# Side-chain chemistry of a minibinder against UPF0102 protein A3A66_01450

The target was UPF0102 protein A3A66_01450.

Target sequence: MKFVSSQQLPPKKLGDQGEVAARRLLENKGYRFLTGNFRTKFGEIDLIFQDREELVFVEVKARTKSEQGLPEEAVNRYKLATIERVAEFFMREHPQLPQLGRIDVVAIEEDTGQVRHLVNVTG

Starting binder sequence: MASDLLDDEELLRLLKKVFGRNYRFIKRFLRRVSREVDRGKASVETLREKKDQVKRMIRKAMKENPEVKDEAKKLLKNIDKIFDEWIEEVQ

In silico complex, binder last:
């Protein structure tokens, strides 16, 4: 993150603050914000953007020191399946939007507050 | 059934090679289209639009990663064949 690299988010309040930081990061990359906290009976997606002809479904997560060194694309496969299911529902409800998508992660390092964008974590 | 055209190991291999981790969204998109064909809800016009959409994504992937150019060209041919057969079914 090139404009707020020195700012650290409080560990216990990363939910809303992390989503604000993630949204700003992605909007600065030119993604168009569509909605946040999209909830269904099957699960929730934190943020949804449009990047040209793709929808971008974003999971915002805090990383702790115990998670340092794990592959950043190693999002829990049950969580990925949930996001994919909710994403499919979202696309069907919005046929005017792109019908192709990807899952990205925005990771917030708890000890530094660093915000990182991990593109295309589905495998 | 229209979905039978998607049960092709070469198609799956090409999707994975060209789209990497995103292949599942493309696969789901194609399965959704096949269900529309089977339910009699697809038109020639919508099938042409969806074919063009998938092809634009393949061309984008090829431009972004020239190493998959040969696989992307094969995938384009496979997508043409699949959609042309679906279009023929709804006419």
């Amino acid at each position: 993150m090139k404009f707020v690299s020195s700012q650290q988010l409080p560990p216990k309040k990363l939910g809303d603050q992390g989503e604000v930081a993630a949204r700003r990061l992605l909007e600065n990359k030119g993604y168009r914000f569509l909605t946040g906290n999209f909830r269904t009976k099957f699960g929730e997606i934190d943020l949804i953007f449009q990047d040209r002809e793709e929808l971008v479904f974003v999971e915002v997560k805090a990383r702790t020191k115990s998670e340092q060194g794990l592959p950043e694309e190693a999002v829990n496969r049950y969580k990925l399946a949930t996001i994919e299911r909710v994403a499919e529902f979202f696309m069907r409800e919005h046929p005017q939007l792109p019908q192709l998508g990807r899952i990205d992660v925005v990771a917030i390092e708890e000890d530094t507050g660093q915000v990182r964008h991990l593109v295309n974590v589905t495998g | 059934m229209a979905s039978d055209l998607l049960d092709d190991e070469e198609l799956l291999r090409l999707l994975k090679k060209v789209f990497g981790r995103n292949y599942r969204f493309i696969k789901r998109f194609l399965r959704r289209v096949s269900r529309e064909v089977d339910r009699g809800k697809a038109s020639v016009e919508t099938l042409r639009e969806k074919k063009d959409q998938v092809k634009r994504m393949i061309r984008k992937a090829m431009k972004e990663n020239p190493e998959v150019k040969d696989e992307a060209k094969k995938l384009l041919k496979n997508i043409d064949k699949i959609f042309d057969e679906w279009i023929e079914e709804v006419q």

All structures and binding effects described here were predicted by computation, and none was measured in an experiment.

## 1. R21->H + F29->L

The starting design served as the first reference. In its helix 3, R21 lay against target T122 and G123, with a backbone hydrogen bond to T122, while F29 rested on target Q99 and L100.

The double mutant was inferior by the score and was dropped. It could not be placed reliably on the target, so its contacts were unknown. Both side chains had become smaller and may have covered less surface, but neither mutation could be singled out.

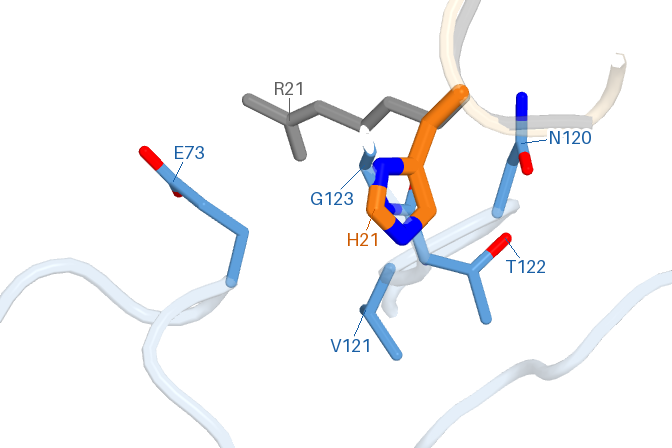
R21->H overlaid on the reference pose near target E73 and N120 to G123, with the old side chain gray, the new one orange and target residues blue. The close-ups each come from a single predicted structure, whose polar contacts are dashed; the description keeps to bonds found in a majority of the models.

## 2. R32->L + Q53->F

Binder R32, in helix 3, touched target R92 and hydrogen-bonded to target Q99. Binder Q53, in helix 4, only grazed target E53, P98, Q99 and L100.

The pair was predicted to be deleterious, and the reference stood. Two polar side chains had become hydrophobic, but with no dependable model of the complex, the loss could not be traced to either.

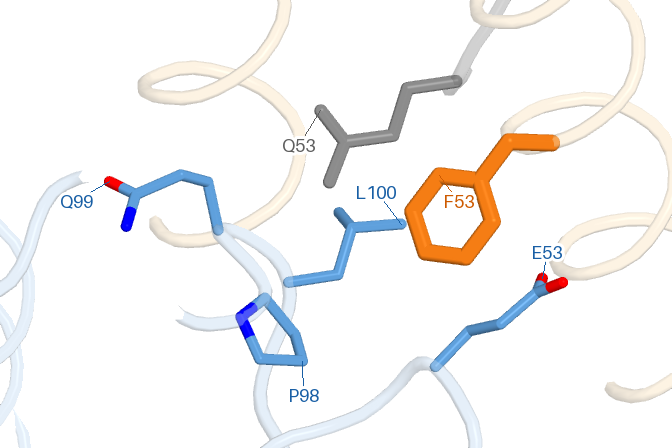
Q53->F beside target E53, P98, Q99 and L100.

## 3. E49->R

This mutation reversed the charge of binder E49, a helix 4 residue with no lasting target contact.

It was predicted to be neutral and was not kept. The arginine did not engage the target either, which plausibly explained the result. Elsewhere, binder R21 gained contact with target L80, to no evident advantage.

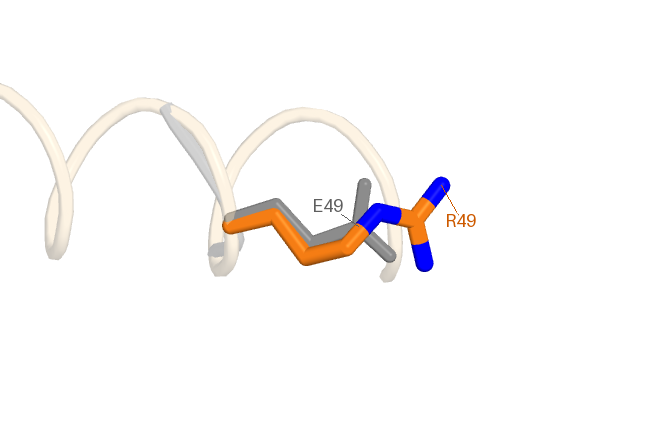
E49->R with the old binder overlaid on the new pose and no target residue near enough to draw.

## 4. R21->V

Binder R21, which lay on target T122 and G123 and made a backbone hydrogen bond to T122, was exchanged for a short, branched hydrophobic residue.

The mutant was far superior by the score and became the reference. V21 packed against target L80 and G123, and neighboring binder N22 gained a hydrogen bond to the backbone of target I103. Valine probably suited the nonpolar side chain of L80 better than a long, charged arginine did, and its compactness may have let N22 settle against the target strand.

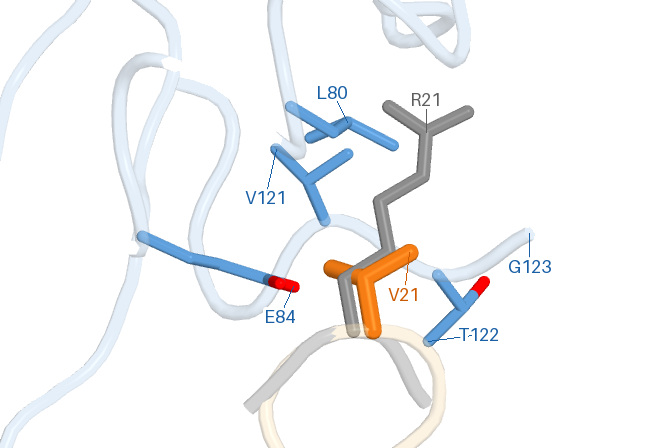
R21->V with the old binder overlaid on the new pose, near target L80, E84 and V121 to G123.

## 5. M57->Q + K60->R

In binder helix 4, M57 leaned on target E54 and L100. Binder K60 formed salt bridges with target D51 and E54, close to the positive charge of target R102.

Together the mutations were predicted to be deleterious, and neither was adopted. Q57 retained both of methionine's partners and added a hydrogen bond to E54, while R60 bridged only to E54 and remained near R102. Binder N22 gained a hydrogen bond to the backbone of target V121 and binder R24 met target E84, but binder Q53 left L100. Added hydrogen bonds thus did not guarantee a gain, perhaps because polar groups must give up bonds to water to form them.

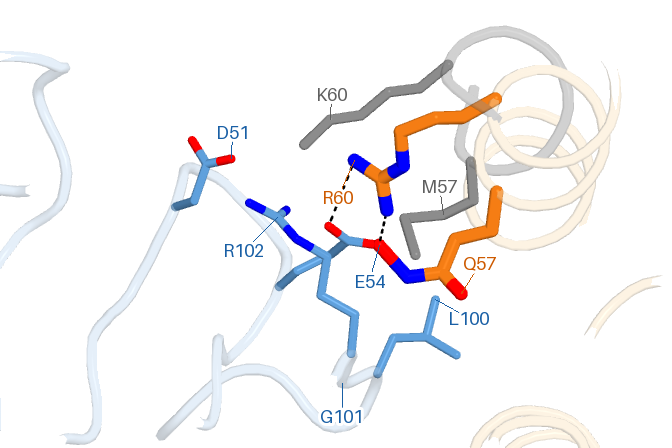
M57->Q + K60->R among target D51, E54, L100, G101 and R102.

## 6. R28->H + R56->E

Binder R28, in helix 3, lay along target E88, and binder R56, in helix 4, formed a salt bridge with target E53.

By the score this mutant was far inferior, and it was discarded. H28 still touched E88 and hydrogen-bonded to it, but E56 had no stable partner. Binder Q53 again lost target L100, and binder R24 gained packing on target E84. Replacing a salt bridge with a negative charge near an acidic loop was a likely cost, although the histidine could also have contributed.

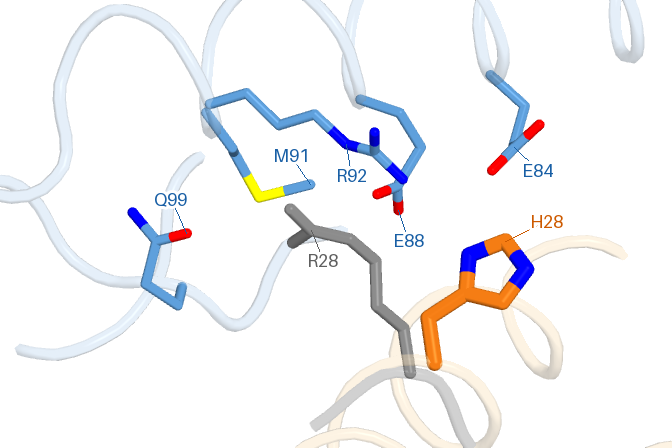
R28->H with target E84, E88, M91, R92 and Q99.

## 7. K60->R

Here binder K60 was mutated alone. The lysine had paired with target D51 and E54 while sitting near target R102.

Though chemically conservative, the mutation was predicted to be deleterious, and lysine stayed. R60 kept both salt bridges but was close to target R52 as well as R102, and binder R24 picked up packing on target E84. Arginine's broad charged group may have fitted less comfortably at a site flanked by positive residues. Losing the D51 bridge, as in mutant 5, was evidently not required for a decline.

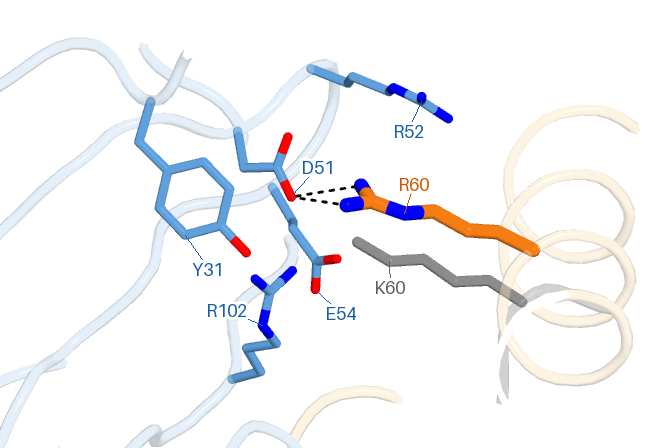
K60->R surrounded by target Y31, D51, R52, E54 and R102.

## 8. F25->Y + R28->S

Binder F25, in helix 3, nestled among target F57, A87, M91, G101, R102 and I103. One turn along, binder R28 touched target E88.

The combination was predicted to be strongly deleterious and was set aside. No trustworthy bound arrangement emerged. Tyrosine may have pushed a hydroxyl into a largely nonpolar pocket with no room or partner for it, and serine was probably too short to cover E88. Their effects could not be separated.

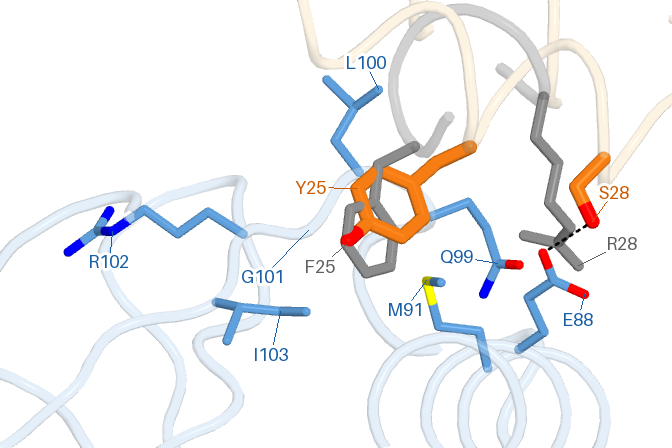
F25->Y + R28->S with target E88, M91 and Q99 to I103.

## 9. R24->A

Binder R24, in helix 3, formed a salt bridge with target E84. The mutation cut its side chain back to a methyl group.

This was predicted to be beneficial, and A24 joined V21 in the reference. Alanine only brushed E84, and no contact appeared elsewhere to explain the gain. One possibility was that the salt bridge had been worth less than the cost of immobilizing and partly dehydrating a long arginine. Alanine also favors helix formation, which may have steadied the segment carrying V21 and F25.

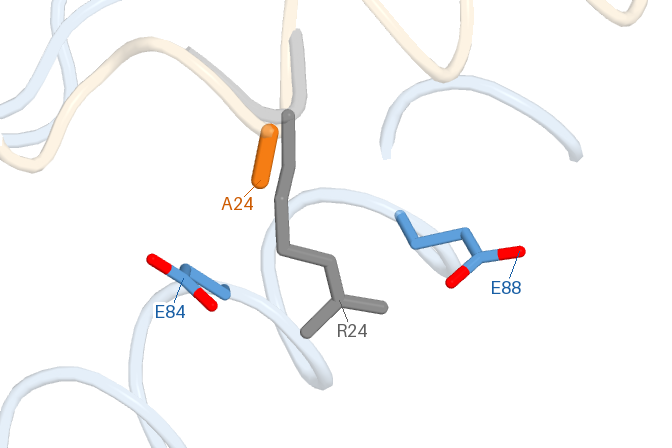
R24->A opposite target E84 and E88.

## 10. M57->Q

In the updated reference, binder M57 contacted target E53, E54 and L100. Glutamine offered similar length with a polar tip.

The single mutant was inferior by the score and was not retained. Q57 touched only E54. The loss of methionine's nonpolar contact with L100 may have mattered in this setting, although mutant 5 had kept that contact and still declined.

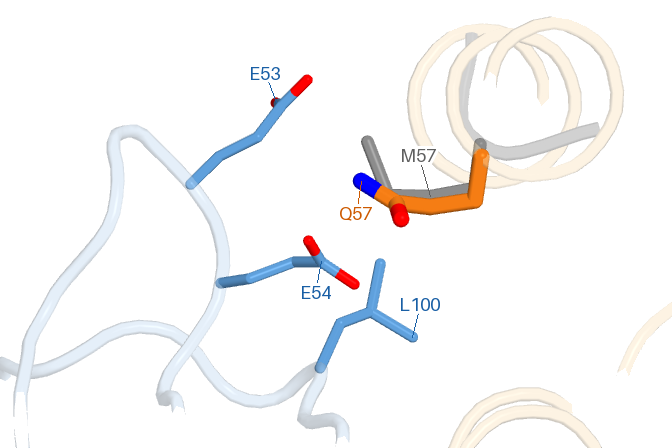
M57->Q beside target E53, E54 and L100.

## 11. F19->E + A24->R

Binder F19, in helix 2, had no persistent target contact, and binder A24 lightly touched target E84. Both were replaced with charged residues.

The result was far inferior by the score, leaving the reference unchanged. E19 skimmed target N120 and T122, while R24 packed against E84 and restored the salt bridge. Undoing the favorable alanine mutation probably accounted for some of the loss, but this pair alone could not show how much.

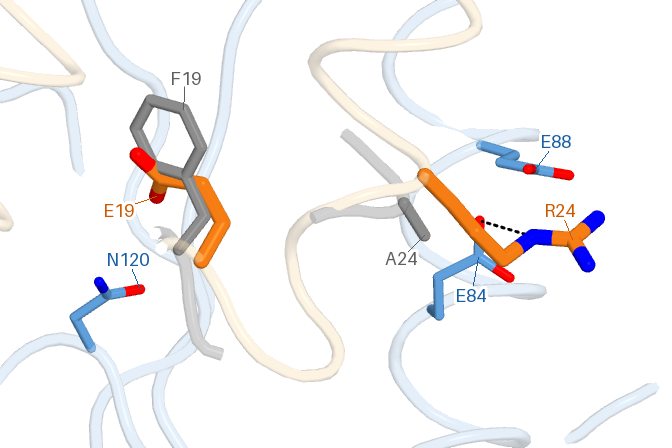
F19->E + A24->R near target E84, E88 and N120.

## 12. F19->E

Binder F19, without a regular partner on the target, was now mutated while A24 stayed in place.

The mutation was predicted to be strongly deleterious on its own, so phenylalanine remained. E19 made no lasting contact either, yet the interface shifted. Binder V21 lost target L80 and T122, and binder N22 lost its hydrogen bond to the backbone of target I103, although binder F25 gained target E84. F19 probably supported the binder's own fold, holding the start of helix 3 in position. A residue could evidently matter to the interface without belonging to it.

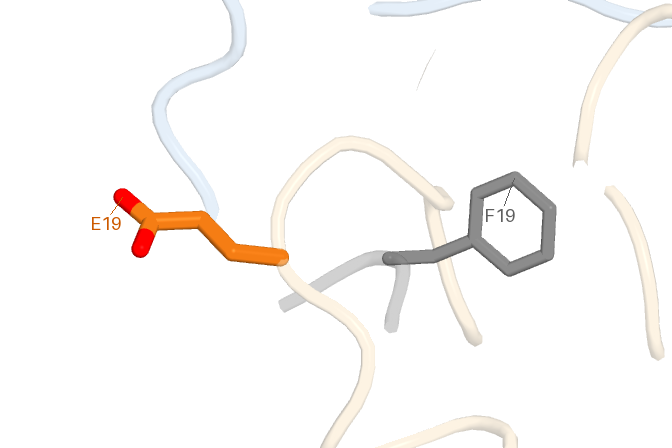
F19->E with the old binder superimposed on the new pose and no target residue within drawing range.

## 13. R32->L + M57->Q

Binder R32 lay against target Q99 and hydrogen-bonded to it. Binder M57 rested on target E53, E54 and L100.

This mutant was superior by the score, and both mutations entered the reference. L32 made only glancing contact with Q99, which now hydrogen-bonded to binder R28. Q57 hydrogen-bonded to E53 and packed against E54.

Because M57->Q alone had been inferior against the same reference, the comparison pointed to R32->L as helpful, at least alongside Q57. Leucine may have stabilized the helix or cleared the way for R28. It was never tested alone, however, and had been part of an inferior pair in mutant 2, so its value may have depended on its surroundings.

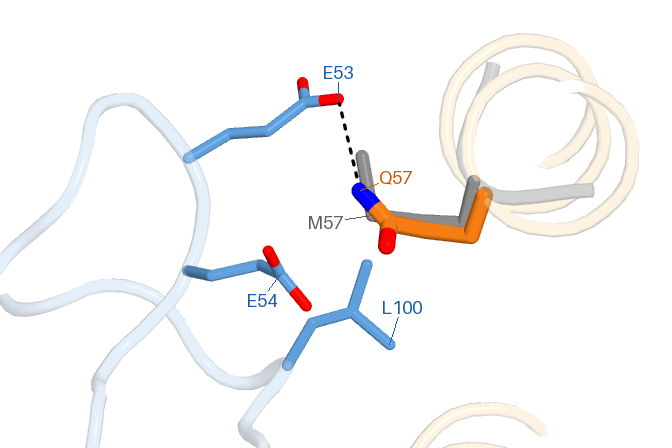
M57->Q shown with target E53, E54 and L100.

## 14. A24->R

Binder A24 now sat against target E84, and this mutation returned it to the original arginine.

The reversal was predicted to be deleterious, and alanine was kept. R24 also packed against E84 but formed no salt bridge, and binder Q57 lost its hydrogen bond to target E53. Together with mutant 9, this suggested that small size mattered more here than complementary charge.

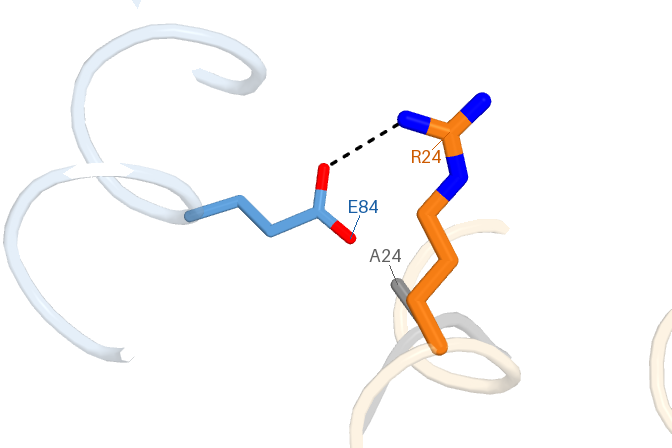
A24->R next to target E84.

## 15. E64->Q

Binder E64, in helix 4, hydrogen-bonded to target N120. Glutamine preserved its shape while removing the charge.

The mutant was about level with the reference by the score and was not carried forward. Q64 kept the N120 bond and added one to the backbone of target V119, as an amide can donate as well as accept. Binder L32 gained packing on target Q99, while binder Q57 lost its bond to target E53. These gains and losses may have cancelled.

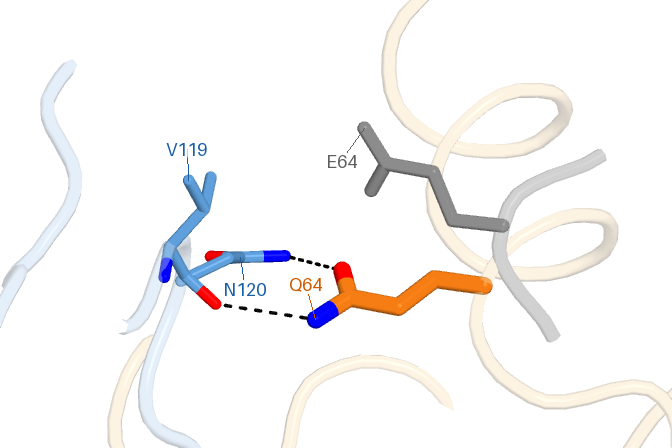
E64->Q beside target V119 and N120.

## 16. A24->R + E49->R

Arginines replaced binder A24, which touched target E84, and binder E49, which had no regular target partner.

The double mutant was inferior by the score, and the reference held. R24 lay on E84, and R49 just reached target E53. New contacts joined binder F25 to target E84, binder Q53 to target E53, and binder Q57 to the backbone of target G101. However, binder V21 lost target T122, and binder N22 lost both target R102 and its bond to the I103 backbone. As in mutant 12, disturbance of V21 and N22 accompanied a decline, suggesting that their contacts were hard to replace.

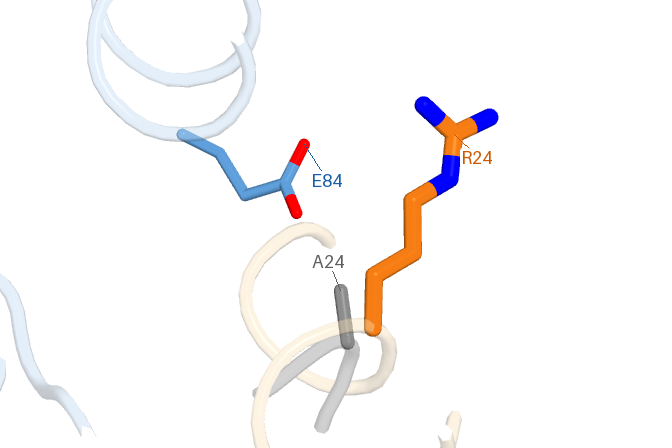
A24->R shown with target E84.

## 17. F25->S + I26->V

Binder F25 occupied the pocket formed by target F57, A87, M91 and G101 to I103. Its helix 3 neighbor I26 made only marginal contact with target L100.

Shrinking both was predicted to be strongly deleterious, and the mutant was dropped. Its position on the target was too uncertain to assign contacts. Serine could hardly have filled the space left by an aromatic ring, making it the likelier cause, though no mutant isolated it.

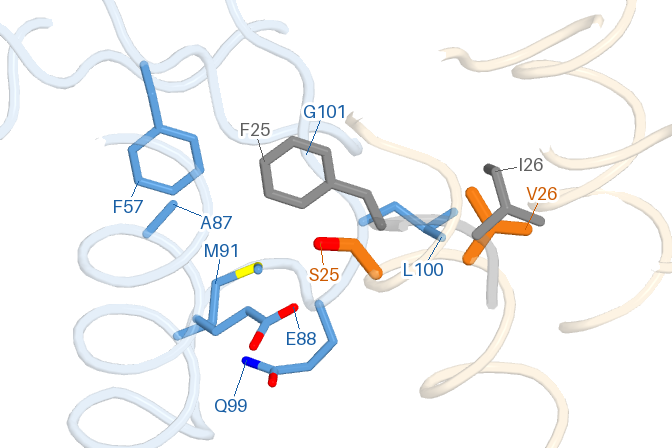
F25->S + I26->V with target F57, A87, E88, M91 and Q99 to G101.

## 18. E49->R

The charge reversal at binder E49 was repeated in the current reference, where the glutamate still lacked a steady target partner.

This time it was predicted to be deleterious, and glutamate stayed. R49 found no partner either. Binder F25 gained target E84, but binder Q53 lost target L100, and binder R28 came near the like charge of target R92. These indirect shifts may have been the cost, although the contacts did not explain how a mutation that was neutral in the starting design produced them.

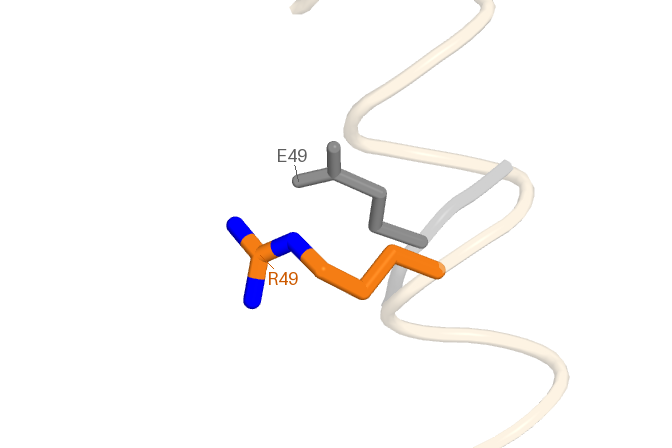
E49->R, with no target residue close enough to be shown.

## What the predictions favored

The best design was mutant 13, which carried R21->V + R24->A + R32->L + M57->Q. It was far superior to the starting design by the score, and its interface was modelled with confidence.

Final binder sequence: MASDLLDDEELLRLLKKVFGVNYAFIKRFLRLVSREVDRGKASVETLREKKDQVKRQIRKAMKENPEVKDEAKKLLKNIDKIFDEWIEEVQ

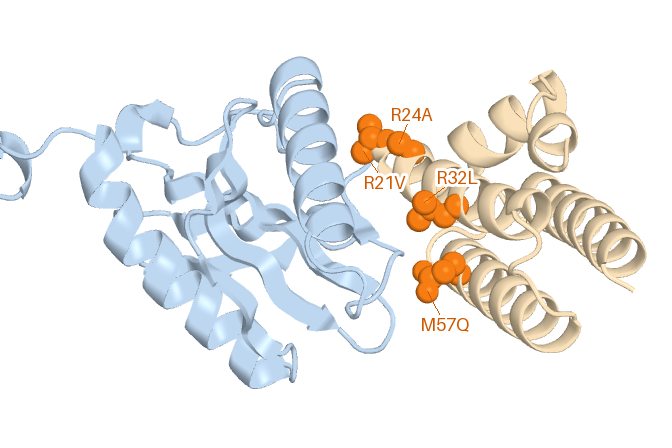
The final complex, with the target pale blue, the binder pale orange and side chains that differ from the start as orange spheres.

The predictions favored an interface centered on binder helix 3. Phenylalanine at position 25 filled the pocket lined by target F57, A87, M91 and I103, and binder F29 covered target Q99 and L100, although both were mutated only in pairs. Position 21 favored a compact hydrophobic side chain against target L80, and position 24 favored alanine over arginine opposite target E84. Binder N22 supplied hydrogen bonds to target N120 and the backbones of I103 and V121, while binder R28 lay across target E88 and M91 and bonded to Q99.

Helix 4 contributed mostly polar contacts. Binder R56 and K60 paired with target E53 and E54, respectively, with lysine preferred over arginine at 60. Binder Q53 rested on target L100, and either glutamate or glutamine at 64 could bond to target N120. Glutamine at 57 was favored only together with leucine at 32.

The predictions argued against polar replacements for binder F25, arginine at 21, 24 or 60, and glutamate in place of the apparently structural F19. Glutamate at 56 was also suspect, and arginine at 49 offered nothing. Overall, they favored a filled hydrophobic pocket and a well-seated helix 3 over simply adding salt bridges and hydrogen bonds.